The target was the SsrA-binding protein from an Elusimicrobiota bacterium.

Target sequence: MEKKVVTQNKKVYHNFEIIETYEAGIVLKGSEVKSIREGKIDIKDAFCLVKKNELWLINAKIAPYEKSTHVKLPIDRDRKLLLHKKEINRIIGKMSQKGFVIKPTKVYFNERGFAKVEIALCKYKKLYDRKEEIKLRELERELHRIKKGLYR

Starting binder sequence: EVDLKTLIQYLNSLGLKKFEKKGDEVEVEFEFLGKEYTIKFNAKGKSFSKIFAKAANEIDKVVISIIKKLEQ

Structure prediction before any mutation:
């Protein structure tokens, strides 16, 4: 069975320094698997958290499966990720350092037909060198005006 | 599932300084690169956990915007 990529968040590679990536399984309901096969998953605003030595996928949006007769699931429910214990321990160890975040980068079905997510342990890219200090000051004034314009 | 303590700790790691909700409007203050920023967004119909998750995403959007401007 051929590997099939369903969706990607390419902006993670542009906006973050990728330290490591991992393949994780996703704990899903059957209707959610069907929706993902139809491409009805959005990870643009998703991220991952560590809780009690487990990894959770937050704010991944999976549309309801239209042919389901069951109670519909919240589209953005929290979903447990499946990784090897060694991988979870490595992530926990690195997350003890400040400035690390975990972002999903793509969702796919592997060669065996199981839904997987690639997650990235990453940091915001370093902005700072001597040339960028002046631009940052100018940008802060511009963003301040933009935020005032959005507030009503 | 994921509790508010975990979400607050995540927001603190992003530089959170203030979180305030008045009705449906949420105001967030955070620090990035030694400067403070204020974000406001509508939280209509969202649970507290989803409001905190949205706050994390709004902070990301501002930070990414800052980064993109510096790359120009």
């Amino acid at each position: 069975m051929e590997k099939k990529v369903v969706t990607q968040n390419k902006k993670v590679y542009h906006n973050f320094e990728i330290i490591e990536t991992y393949e994780a399984g996703i704990v899903l309901k059957g209707s959610e698997v069907k929706s993902i096969r139809e491409g009805k998953i959005d990870i643009k605003d998703a991220f991952c958290l560590v809780k009690k030595n487990e990894l959770w996928l937050i704010n991944a949006k999976i549309a309801p499966y239209e042919k389901s007769t069951h109670v519909k699931l919240p589209i953005d429910r929290d979903r447990k990720l499946l990784l090897h214990k060694k991988e979870i321990n490595r992530i926990i160890g690195k997350m003890s350092q400040k400035g690390f975040v975990i972002k999903p980068t793509k969702v796919y079905f592997n060669e065996r037909g199981f839904a997987k997510v690639e997650i990235a342990l990453c940091k915001y890219k370093k902005l700072y060198d001597r040339k960028e200090e002046i631009k940052l000051r100018e940008l802060e004034r511009e963003l301040h005006r933009i935020k005032k314009g959005l507030y009503r | 599932e994921v509790d508010l303590k975990t979400l607050i700790q995540y927001l603190n790691s992003l530089g959170l300084k203030k979180f305030e909700k008045k009705g449906d409007e949420v105001e967030v203050e955070f620090e990035f690169l030694g400067k403070e920023y204020t974000i406001k967004f509508n939280a209509k119909g969202k649970s507290f956990s989803k409001i905190f998750a949205k706050a994390a995403n709004e902070i990301d959007k501002v930070v990414i915007s800052i980064i993109k401007k510096l790359e120009q």

All structures and binding effects described here were predicted by computation, and none was measured.

Trial 1 changed binder Glu25 to Met, Lys50 to Pro and Lys61 to Glu. Only Lys50, in helix 2, had steady target contacts, forming salt bridges with Asp76 and Asp78 and a hydrogen bond to the Asp76 backbone. Predicted binding was weaker than for the parent, the best design so far, and no reliable complex emerged. Proline cannot supply those polar contacts and may have distorted the helix, although the other mutations could have contributed.

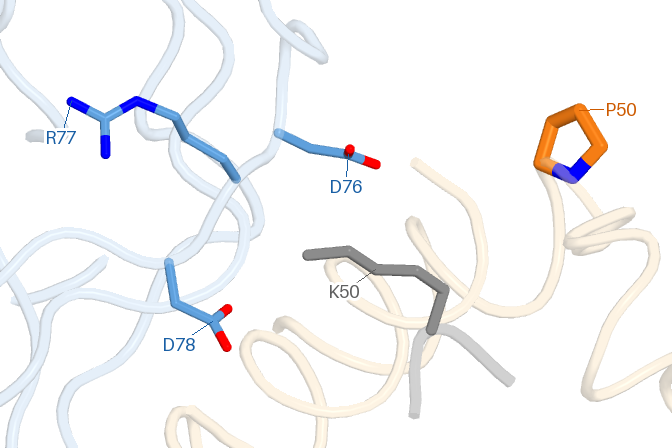
Lys50 to Pro, overlaid on the parent's pose near target Asp76, Arg77 and Asp78, with the old side chain gray, the new one orange and target residues blue. Each close-up shows one of several predicted models, with close polar atoms joined by dashes; the description keeps to bonds found in a majority of the models.

Trial 2 combined Glu1 to Ala with Tyr10 to Asp. Glu1 had rested against target Trp56 and hydrogen-bonded through its backbone to Lys51, while Tyr10, in helix 1, lay against target Phe47, Leu49 and Val101. The variant came out behind in the prediction. Its binding mode was uncertain, plausibly because a small charged side chain had replaced an aromatic ring on a hydrophobic patch.

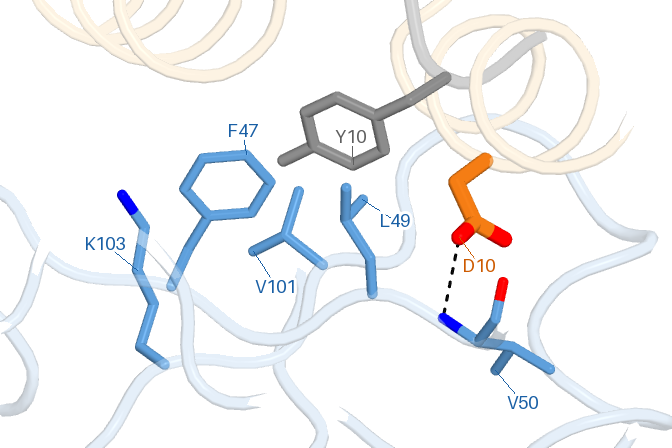
Tyr10 to Asp, with target Phe47, Leu49 and Val101.

Trial 3 changed Lys40 to His and Leu70 to Met. Lys40, in strand 3, had no stable target contact, whereas Leu70, near the end of helix 2, touched target Leu127, Lys135 and Leu136. Predicted binding was essentially unchanged, and the parent was kept. His40 also stayed free of the target, and Met70 lay against target Arg130 instead, suggesting some latitude in packing at this end of the helix.

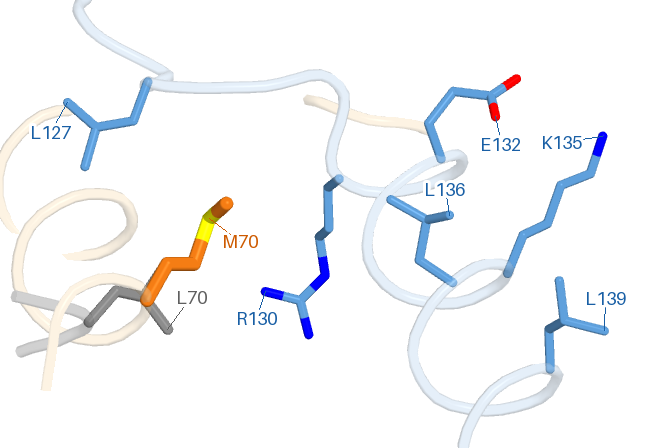
Leu70 to Met, with target Leu127, Arg130, Lys135 and Leu136.

In trial 4, Ala53 to Leu and Asn57 to Asp altered adjacent turns of helix 2. Ala53 had sat against target Phe47, and Asn57 had touched target Asp45 and hydrogen-bonded to its backbone. The pair was predicted to be deleterious, and the complex could not be modelled with confidence. Leucine may have been too bulky beside Phe47, while aspartate lacks the amide hydrogen-bond donor and would bring a negative charge up to Asp45.

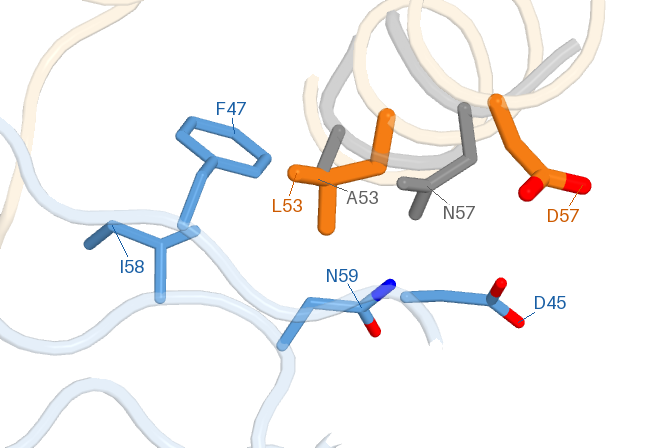
Asn57 to Asp and Ala53 to Leu, with target Asp45, Phe47 and Asn59.

Trial 5 paired Leu14 to Phe with Ala53 to Leu. Leu14, in helix 1, had only grazed target Val101 and Tyr124, and Ala53 had adjoined target Phe47. Predicted binding was reduced, with no dependable placement of the binder. The recurrence of Leu53 pointed to crowding at that position, although it was never tested alone.

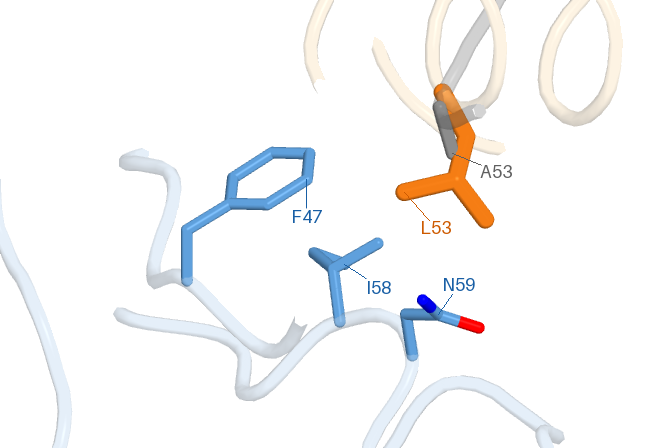
Ala53 to Leu, with target Phe47, Ile58 and Asn59.

Trial 6 introduced Thr38 to Trp in strand 3 and Ile64 to Ser in helix 2. Thr38 had brushed target Lys147, and Ile64 had leaned on target Asn15. The combination was predicted to be roughly neutral and was not retained. Trp38 reached target Lys147, Lys148 and Gly149, and Ser64 hydrogen-bonded to Asn15. Binder Ser13 and Leu14 gained contacts along target Gly99 to Val101, but Glu1 and Val2 lost packing around target Trp56, so gains and losses may have cancelled.

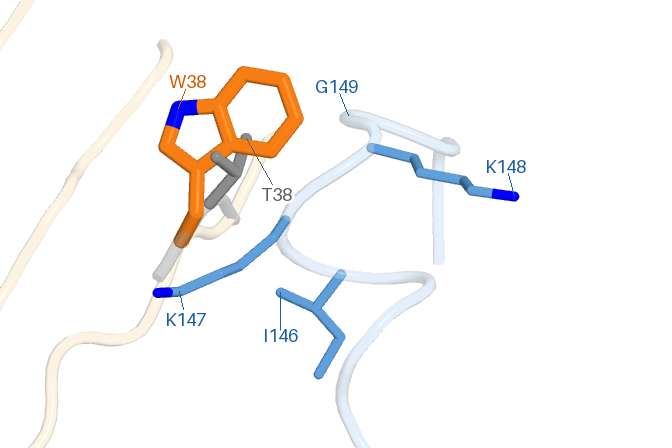
Thr38 to Trp, with target Lys147, Lys148 and Gly149.

Trial 7 changed Tyr10 to Val, Leu33 to Phe and Val62 to Ala. Tyr10 had covered target Phe47, Leu49 and Val101, the loop residue Leu33 had touched target Leu136, and Val62 had no lasting target contact. The design came out behind in the prediction and lacked a credible bound arrangement. Together with trial 2, this suggested that position 10 needed a large side chain, since valine is hydrophobic but probably too short to span the patch.

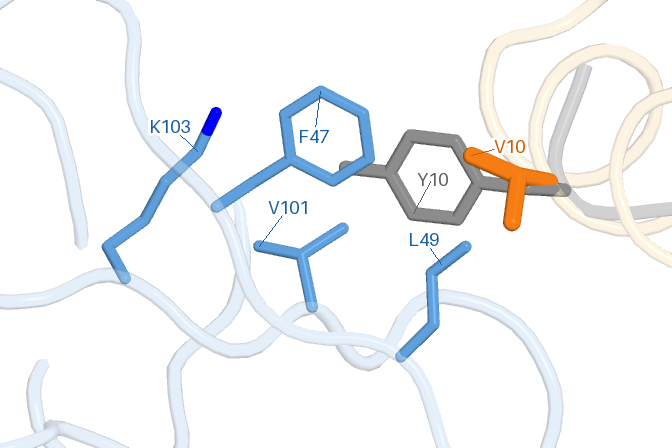
Tyr10 to Val, overlaid on the parent's pose, with target Phe47, Leu49 and Val101.

Trial 8 made two mutations in helix 2, Asn57 to His and Ser65 to Val. Asn57 had hydrogen-bonded to the backbone of target Asp45, while Ser65 had not engaged the target. Predicted binding was weaker, and the binder's position was unresolved. Like aspartate in trial 4, histidine may have failed to reproduce the hydrogen bond of the compact amide. Valine is also a poor helix former, so the cause remained ambiguous.

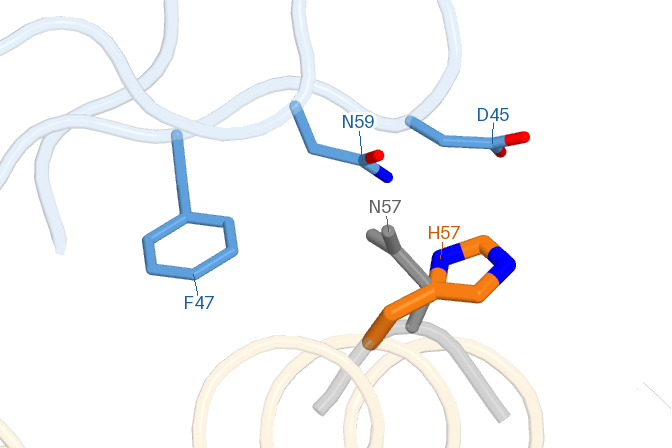
Asn57 to His, with target Asp45, Phe47 and Asn59.

Trial 9 changed Glu25 to Leu and Lys40 to His, at strand positions without steady target contacts. Predicted binding stayed about the same, and the parent remained in place. Neither new residue engaged the target, which probably explained the indifference. Binder Glu1 lost its packing against target Trp56 at no evident cost.

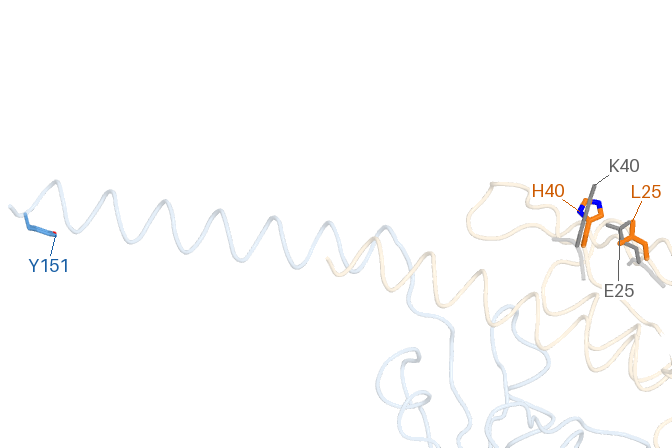
Lys40 to His and Glu25 to Leu, with target Tyr151.

Trial 10 changed Lys50 to Gln and Glu71 to Tyr, both in helix 2. Lys50 had paired with target Asp76 and Asp78, whereas Glu71 had made no persistent target contact. Predicted binding was improved, and the variant became the parent. Gln50 gave up the salt bridges but still touched and hydrogen-bonded to Asp76. Tyr71 lay against target Leu127 and hydrogen-bonded to its backbone. Elsewhere, binder Ala53 gained contact with target Asn59, and Glu1 left target Trp56. The tyrosine may have anchored the helix end, but its effect could not be separated from that of the glutamine.

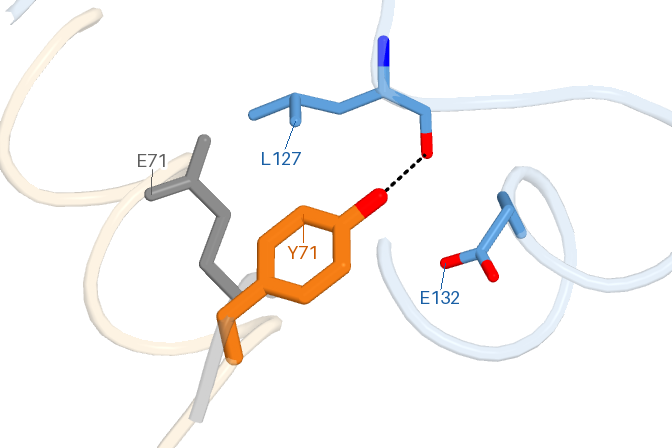
Glu71 to Tyr, with target Leu127 and Glu132.

Trial 11 combined Val28 to Ile in strand 2 with Val63 to Ala in helix 2. Val28 had no regular target contact, and Val63 had rested on target Tyr124. The variant came out ahead in the prediction, and both mutations were carried forward. Ile28 stayed off the target and Ala63 still touched Tyr124, which was now also contacted by binder Phe32. The backbone of binder Leu70 gained a hydrogen bond to target Lys131. The smaller alanine may have let the binder settle around Tyr124, perhaps helped by internal repacking at Ile28.

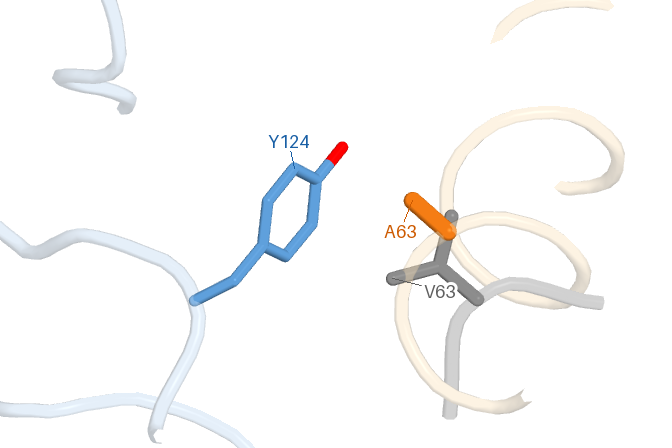
Val63 to Ala, with target Tyr124.

Trial 12 changed Phe48 to Asp and Phe52 to Ala, two helix 2 residues with no steady hold on the target. These mutations were together predicted to be deleterious. Asp48 did not engage the target, and Ala52 only skimmed target Phe47. Contacts disappeared between binder Ala56 and Phe47, binder Ile64 and target Phe16, and binder Leu70 and target Lys131. The effect was probably indirect, perhaps reflecting weaker support for the helix within the binder.

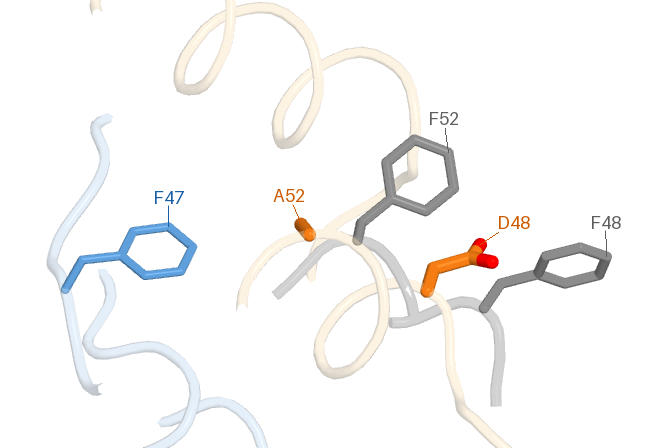
Phe52 to Ala and Phe48 to Asp, with target Phe47.

Trial 13 introduced Tyr37 to Arg in strand 3, with Phe52 to Ala and Ser65 to Glu in helix 2. None of the original residues had consistently touched the target. Predicted binding was stronger, making this design the parent. Arg37 and Glu65 made no steady target contacts, and Ala52 only grazed target Phe47. Binder Ser13 gained a backbone-to-backbone hydrogen bond with target Gly99, while binder Val2, Gln50 and Ala53 lost packing against target Trp56, Asp76 and Phe47, respectively. The contacts did not clearly explain the gain. The tolerance of Ala52 here did, however, cast suspicion on Asp48 in trial 12.

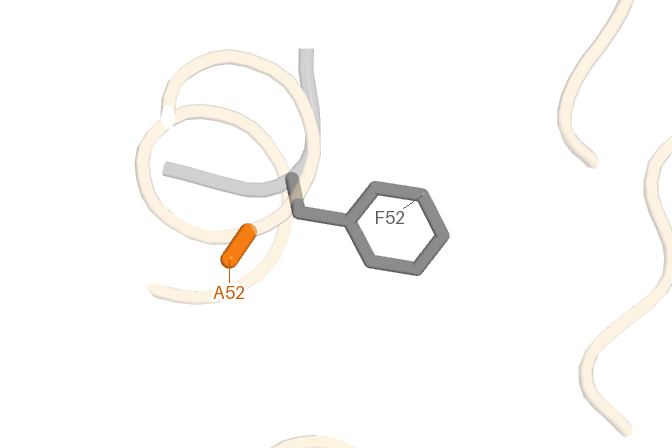
Phe52 to Ala, with no target residue near enough to be drawn.

Trial 14 changed Glu1 to Asn and Ala52 to Gly. The Glu1 backbone had hydrogen-bonded to target Lys51, and Ala52 had lightly touched target Phe47. Predicted binding was greatly reduced. Asn1 kept the hydrogen bond, Gly52 had no steady contact, and binder Val2 and Ala53 regained packing against target Trp56 and Phe47, respectively. These contacts did not account for the loss. Glycine may have destabilized helix 2, or the charge of Glu1 may have mattered near Lys51.

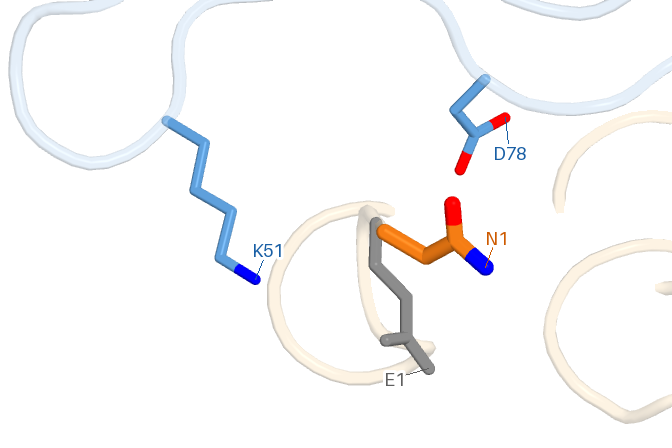
Glu1 to Asn, with target Lys51 and Asp78.

In trial 15, Glu1 to Asp accompanied Ile64 to Arg. Glu1 had made its backbone hydrogen bond to target Lys51, and Ile64 had lain against target Asn15. The variant came out far behind in the prediction, without a trustworthy model of the complex. Because serine had been tolerated at position 64, the length and positive charge of arginine were plausible liabilities against this lysine-rich target. A contribution from Asp1 could not be excluded.

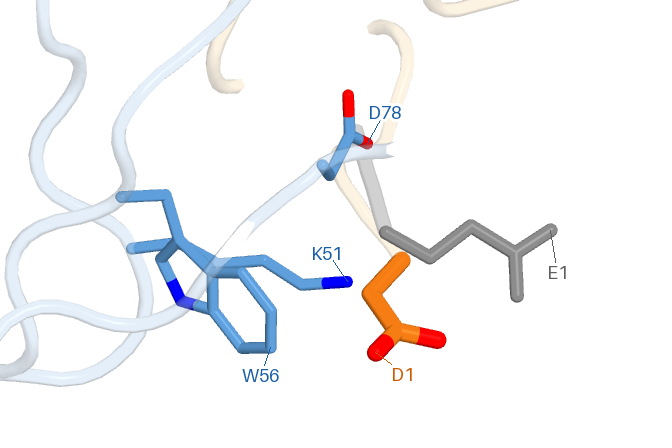
Glu1 to Asp, with target Lys51, Trp56 and Asp78.

Trial 16 changed Glu36 to Lys in strand 3 and Phe48 to Asp in helix 2, neither of which had steadily contacted the target. Predicted binding was much weaker. The new residues likewise stayed off the target. Binder Thr6 lost contact with target Leu49, although Val2 gained packing against target Trp56 and Asp78, and Gln50 against target Asp76. As in trial 12, Asp48 may have disturbed the binder's own packing, and the charge reversal at position 36 may have added to the loss.

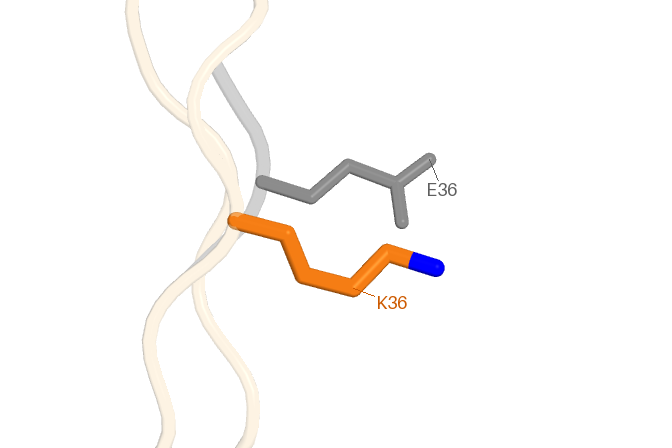
Glu36 to Lys, with no target residue near enough to be drawn.

The best design was that of trial 13, which came out far ahead of the starting binder in the prediction and had a confidently modelled interface. It carried Val28 to Ile, Tyr37 to Arg, Lys50 to Gln, Phe52 to Ala, Val63 to Ala, Ser65 to Glu and Glu71 to Tyr.

Final binder sequence: EVDLKTLIQYLNSLGLKKFEKKGDEVEIEFEFLGKERTIKFNAKGKSFSQIAAKAANEIDKVAIEIIKKLYQ

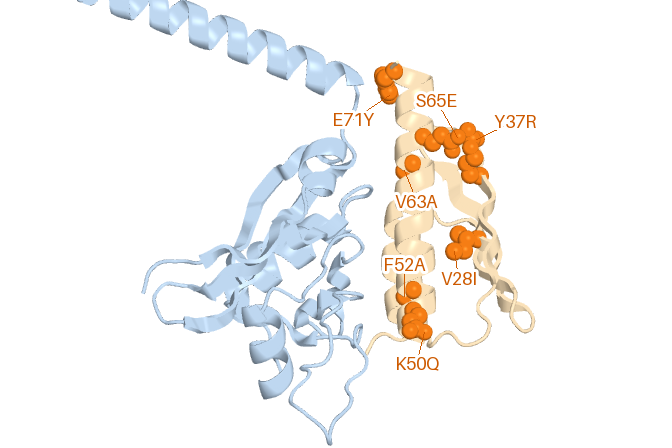
The final complex, with the target pale blue, the binder pale orange and side chains differing from the start shown as orange spheres.

Although no mutation was tested alone, the predictions favored covering the hydrophobic patch at target Phe47 and Leu49 with binder Val2, Thr6 and a large aromatic residue at position 10. Along helix 2, they favored small residues at positions 53 and 56, beside target Asn59 and Phe47. The preferred polar contacts joined binder Ser49 and Gln50 to target Asp78 and Asp76, the amide of binder Asn57 to the target Asp45 backbone, and binder Ser13 to the target Gly99 backbone. Binder Asp60, never varied, formed a salt bridge with target Lys103 and a hydrogen bond to target Tyr124. The favored arrangement surrounded Tyr124 with binder Phe32, a small Ala63 and Ile67, and laid an aromatic Tyr71 across target Lys126, Leu127 and Tyr128.

The predictions disfavored designs with a short side chain at binder position 10, leucine at 53, aspartate or histidine at 57, arginine at 64, or a replacement for Glu1. They also argued against proline at 50, glycine at 52 and aspartate at 48, all of which could undermine helix 2, the element that carried most of the modelled interface.